# Nanobody variants against a Pectinatus DUF3783 domain-containing protein

Target, a DUF3783 domain-containing protein from Pectinatus: MDKRKEEKILLYNFSDEEYLNQISGIFKALRIQVVILKPEDYCQKIGYLLKLPGFSVVERDEDKDFDFNHEVLVFYNIKNKRLDEVLKKLRNADIEIIYKAVVTPLNRFWSLERLCLSIQKEHGYILEQKSKNE

Starting nanobody (both chains numbered sequentially): QLQLVESGGGLVQPGGSLRLSCAASGFIFTLFDMAWVRQPHGKGLEYIATIDNITNPAYYSDSVKGRFTISRDNAKNTLYLQMNSLKPEDTAMYYCARLTVNIDYGLEYKGQGTQVTVSS

Predicted complex (target, then binder):
Amino acid sequence: MDKRKEEKILLYNFSDEEYLNQISGIFKALRIQVVILKPEDYCQKIGYLLKLPGFSVVERDEDKDFDFNHEVLVFYNIKNKRLDEVLKKLRNADIEIIYKAVVTPLNRFWSLERLCLSIQKEHGYILEQKSKNE
Amino acid sequence: QLQLVESGGGLVQPGGSLRLSCAASGFIFTLFDMAWVRQPHGKGLEYIATIDNITNPAYYSDSVKGRFTISRDNAKNTLYLQMNSLKPEDTAMYYCARLTVNIDYGLEYKGQGTQVTVSS
């Protein structure tokens, strides 16, 4: 199977429908599959949300809620040259999404919640390090 | 100043073993998942093994599964790759890498790598 035809971007936590449609349109014009995630998907593994083989649905904890106040993009199977093109088109459209994750062999086993928290923590650490070195 | 220094490569006969080490400095090692990647001559990079920020191996490529073992010592800021049952096709430059989730910061491998040559 040609893996290039399975380029996907997961979109999480977009509350503005017009903004969501604008961003989705950019990805669809590049022939990348767009997957709009629901708020309750926080408990699911990234591999499940991507529909990869070997991943099963996770039963949601009814007593838990996940309140994450940021839009997130999750990029799957988009190679270096294509990724640069996607990022350039977002920049040219004045779209600034801070939390943009790449799916790795490791993090596809993470829950969406863990991914969101990890990218937020990583972003904060890297900003702190840049401030010290500059 | 992120530093990753690979060592332990060399020339080995098929069926032999090598243990690669990667000394990390300039960042909080325990914040990051780590990986070994390799680049055979004239070819692209291949992820071969990953390990989470605690100590749990999470991924091996099919080409090395069952033969290679990734590990880390968080007290020593060191990543390891135990390579057993080596084959000529394992010949490559081996790099350790800090995995970032945020694509704006990229995949970082700053070392020169360590050459592994399996001569038949």

All structures and effects on binding described here were computed, and none was measured experimentally.

Round 1. The binder received two changes, I to F at position 51 and V to L at position 101. I51 had grazed target L106, while V101 had packed against target W110, L115 and I119 and made backbone hydrogen bonds to V102 and E122. The pair ranked higher and became the baseline. L101 kept both bonds and lay against target A101, S118 and I119, and binder I54 met target R114. Leucine may have filled the site better, but this round did not separate the changes.

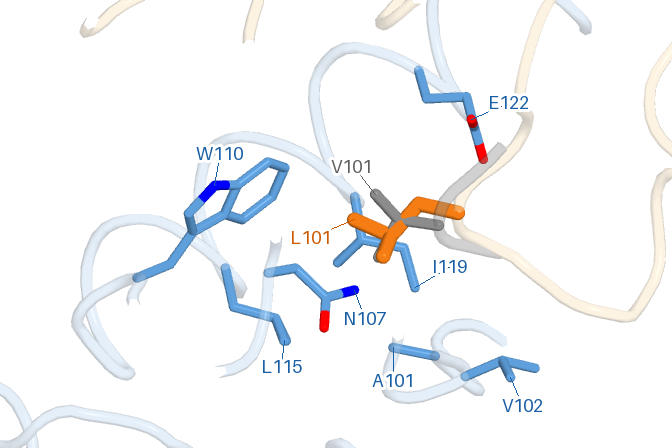
V to L at position 101 near target W110, L115 and I119, with the old side chain gray, the new one orange and target residues blue. Each close-up shows one of several predicted models, with close polar atoms joined by dashes; a bond that most other predictions lack is treated as absent in the text.

Round 2. D was changed to N at binder position 33, which lightly touched target L106 and W110. Computed binding went up, and the change was kept. Those contacts remained marginal, while binder F27 reached target Y125 and other packing shifted. Removing a charge beside nonpolar residues may have helped.

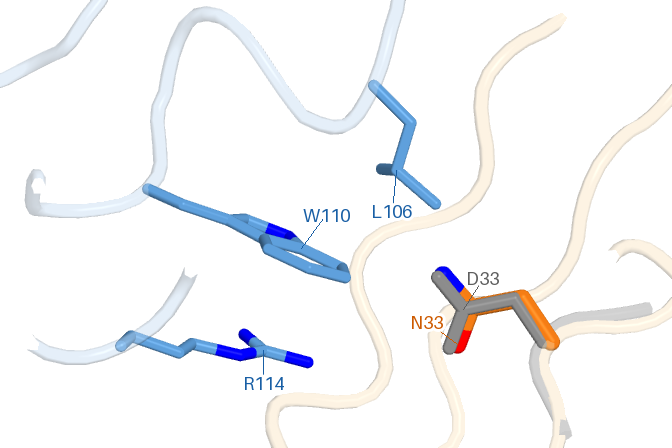
D to N at position 33, with target L106, W110 and R114.

Round 3. I to L at position 28 came with P to A at position 57. I28 had packed against target Y125 and bonded to it through the backbone; P57 had skimmed target L106. Predicted binding was improved, so both changes entered the baseline. The new residues made the same contacts, but binder F32, Y59 and I103 gained packing with target E122, L106 and L87, respectively. A small repositioning was plausible, though neither change could be credited alone.

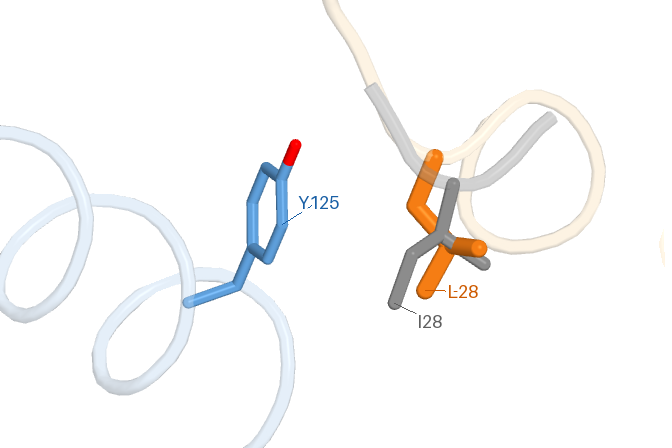
I to L at position 28, beside target Y125.

Round 4. L was changed to F at position 101, where leucine sat among target W110, S118 and I119. The variant ranked far lower and was dropped. No reliable bound arrangement emerged, so its contacts could not be read. The rigid aromatic ring was possibly too bulky for the site.

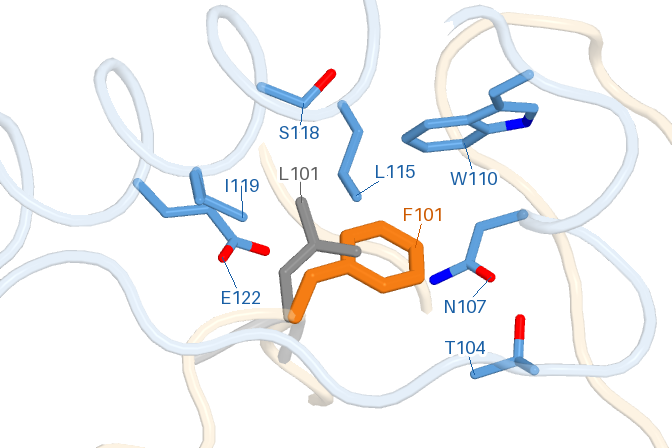
L to F at position 101, with target W110, S118 and I119.

Round 5. L to V at position 101 was paired with N to S at position 102. L101 had shared a backbone hydrogen bond with target V102; N102 had bonded to the backbone of target I98 and rested against I119. The modelled interface deteriorated sharply, and neither change was kept. Both bonds disappeared, as did packing between binder L107 and target V102, and serine bonded to the backbone of target K100 instead. The shorter side chains probably held this region less well.

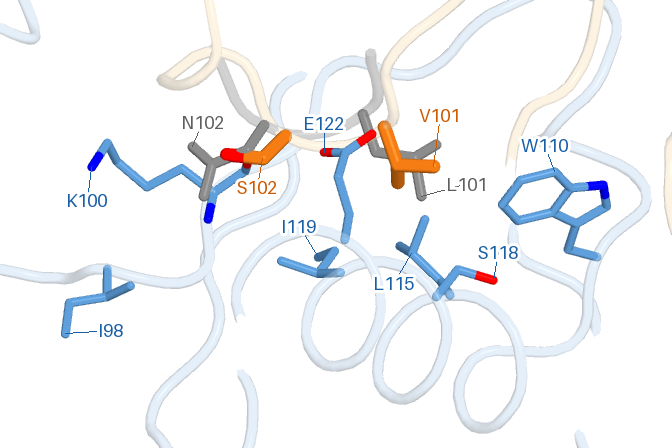
L to V at position 101 and N to S at position 102, with target I98, K100, W110 and I119.

Round 6. F was changed to M at position 32, where the ring lay against target E122 and Y125. Computed binding went down steeply, so F32 stayed. Methionine reached only Y125, suggesting that a flexible chain could not replace the broad face of a ring against this helix.

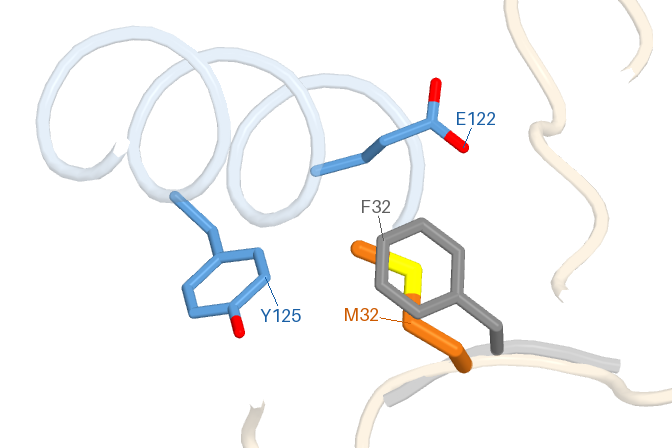
F to M at position 32, beside target E122 and Y125.

Round 7. I was changed to V at position 103, which contacted target F75, L83, L87, K100 and V102. Predicted binding was essentially unchanged, and the baseline retained I103. Valine lost the V102 contact but kept the others and the backbone bond to K100, apparently enough to occupy this largely hydrophobic site.

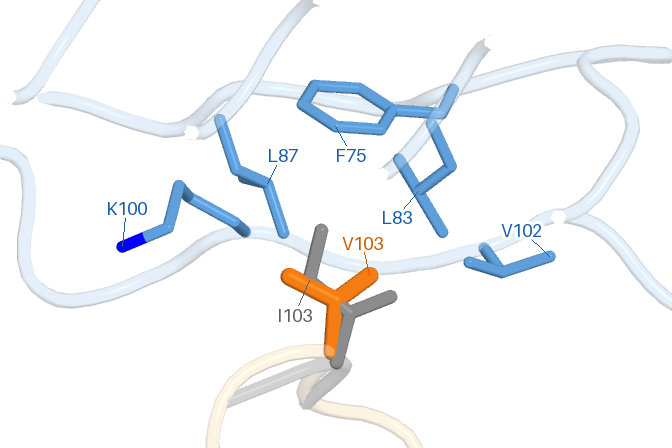
I to V at position 103, among target F75, L83, L87, K100 and V102.

Round 8. N was changed to D at position 102, the hydrogen-bond partner of the target I98 backbone. The calculation strongly disfavored the change, and it was discarded. Aspartate still touched target I119 but lost the I98 bond, and binder Y105 lost contact with target H123. A carboxylate cannot donate a hydrogen bond as an amide does, and its charge may also have been unwelcome near target E122.

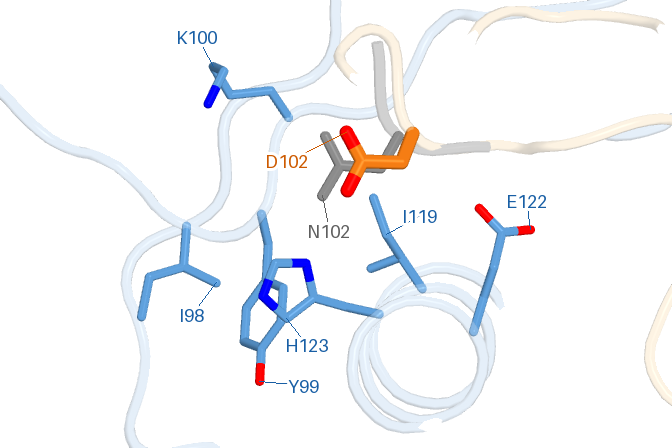
N to D at position 102, with target I98, I119, E122 and H123.

Round 9. F was changed back to I at position 51, where the ring only brushed target L106. This variant ranked far higher and became the baseline. Isoleucine made equally little contact, but binder N53 gained a hydrogen bond to target R114. The effect was probably indirect, through the positioning of the neighboring binder loop, and it suggested that L101 had supplied the gain in round 1.

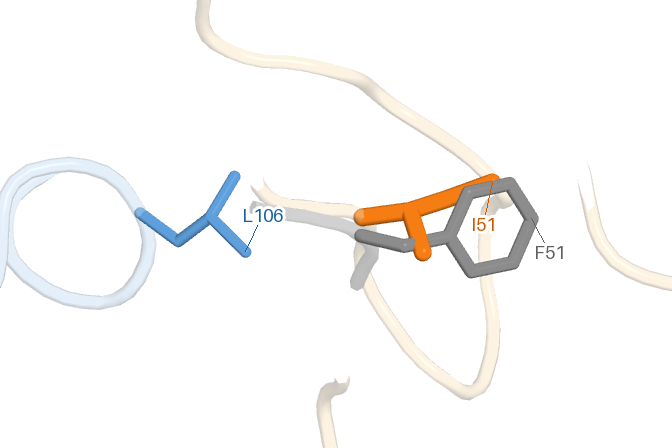
F to I at position 51, near target L106.

Round 10. D to Q at position 52 was combined with T to S at position 100. D52 had formed a hydrogen bond to target W110 and a salt bridge with R114; binder T100 had leaned on target E122. Predicted binding was greatly reduced, and the baseline stood. Glutamine touched target L106 and hydrogen-bonded to R114, serine scarcely reached E122, and binder N53 and I54 lost R114. The missing charge pair was a likely contributor, although the changes were not separated.

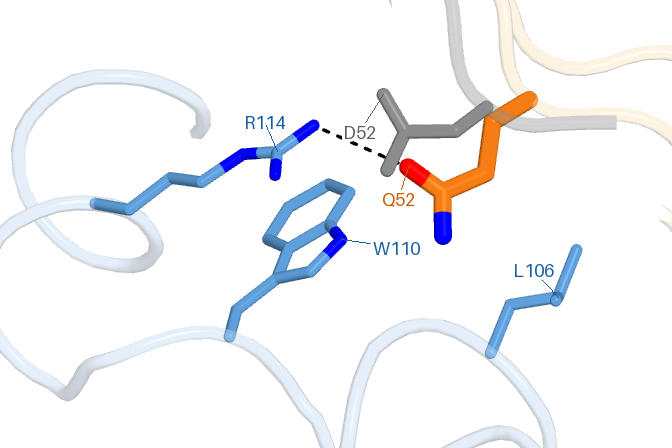
D to Q at position 52, with target L106, W110 and R114.

Round 11. L to V at position 101 was tried alone, replacing the leucine that lay against target W110, S118 and I119. It ranked lower and was set aside. Valine packed against target W110, I119 and E122, but target V102 again lost its backbone bond to this position and its contact with binder L107. Leucine's extra reach seemed to help seat the loop against the target strand.

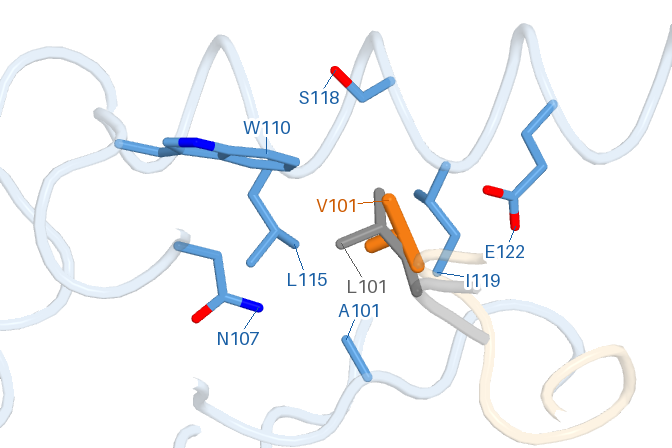
L to V at position 101, with target W110, S118, I119 and E122.

Round 12. N was changed to E at position 102, where asparagine bonded to the target I98 backbone and touched I119. Computed binding went down, leaving N102 in place. Glutamate gained packing and a hydrogen bond with target H123, but lost the I98 bond and brought negative charge close to E122. Those costs, along with the loss of the bond from binder N53 to target R114, probably outweighed the gains.

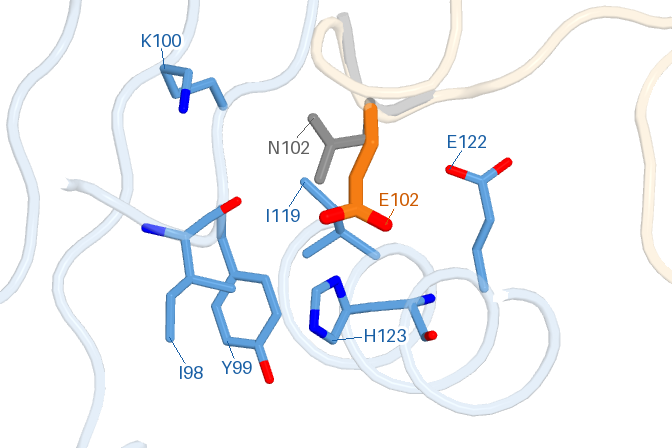
N to E at position 102, with target I98, I119, E122 and H123.

Round 13. L to I at position 28 accompanied L to V at position 101. L28 had contacted target Y125, and L101 had engaged target V102, W110, S118, I119 and E122. The modelled interface deteriorated, so both leucines stayed. I28 preserved the Y125 contacts, while V101 repeated the losses of round 11, making valine the likelier cause.

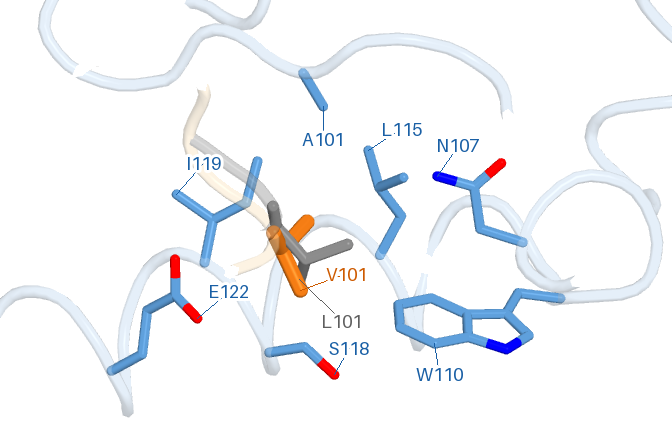
L to V at position 101, near target W110, S118 and I119.

Round 14. A was changed to V at position 57, which had only glancing contact with target L106. The variant ranked about level with the baseline and was not adopted. Valine hardly touched L106 either, consistent with a peripheral position that had room for a slightly larger residue.

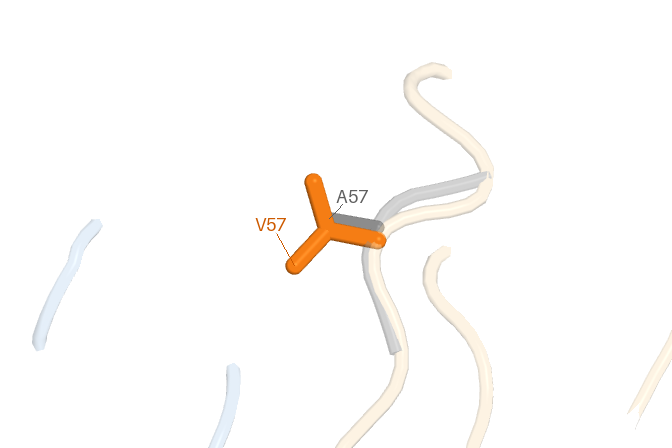
A to V at position 57, with no target residue close enough to be drawn.

Round 15. N was changed to Y at position 53, a hydrogen-bond partner of target R114. Computed binding held roughly steady, and N53 was retained. Tyrosine gave up that bond but packed against target W110 and bonded to S118, apparently an even trade.

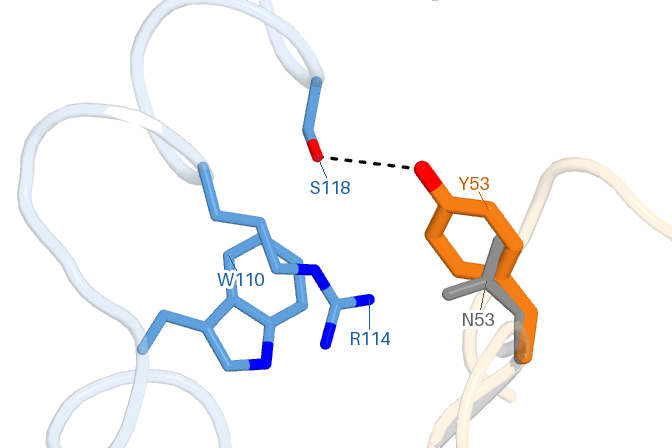
N to Y at position 53, with target W110, R114 and S118.

Round 16. D was changed to T at position 52, where aspartate bonded to target W110 and paired with R114. The change was heavily disfavored by the calculation and was dropped. Threonine only packed against target L106. Binder L31, T50 and N53 lost contacts with target K121, L106 and R114, respectively, although G26 gained a backbone bond to target Q129. Together with round 10, this suggested that the aspartate anchored its loop.

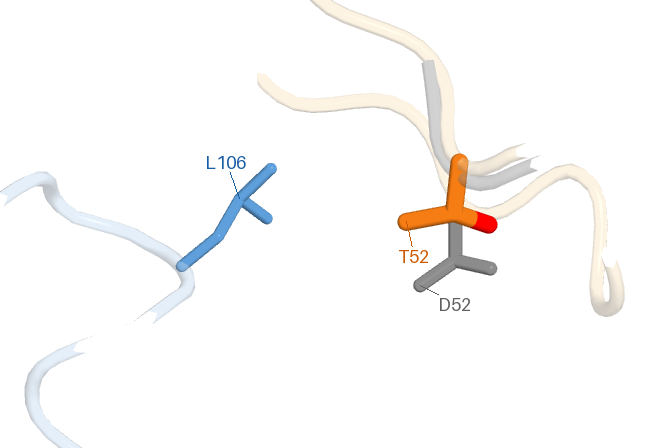
D to T at position 52 near target L106, with the old binder laid onto the new pose.

The best design was the baseline set in round 9, which ranked far higher than the start and had a confidently predicted interface. It carried I to L at position 28, D to N at position 33, P to A at position 57 and V to L at position 101.

Final sequence: QLQLVESGGGLVQPGGSLRLSCAASGFLFTLFNMAWVRQPHGKGLEYIATIDNITNAAYYSDSVKGRFTISRDNAKNTLYLQMNSLKPEDTAMYYCARLTLNIDYGLEYKGQGTQVTVSS

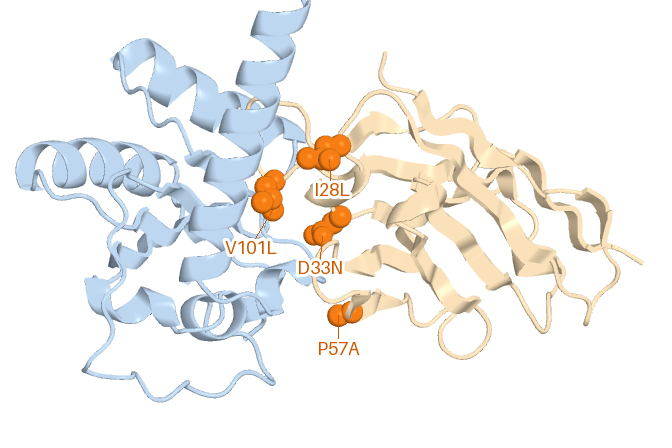
The final complex, with the target pale blue, the binder pale orange and side chains that differ from the start as orange spheres.

Against this target, the predictions favored a binder loop that combined backbone hydrogen bonds to the target strand at K100 and V102 with well-fitted side chains. That meant leucine at binder position 101 against target W110, S118 and I119, a neutral asparagine at 102 for the target I98 backbone, and isoleucine or valine at 103 against target F75 and L83. Elsewhere they favored aromatic F32 against target E122 and Y125, acidic D52 opposite target R114, isoleucine at 51 and asparagine over aspartate at 33. Binder D104 and Y105 engaged target K100 and H123, respectively, but were never varied, while positions 53 and 57 tolerated tyrosine and valine. The calculations argued against valine or phenylalanine at 101, an acid at 102, methionine at 32, phenylalanine at 51 and loss of the charge at 52.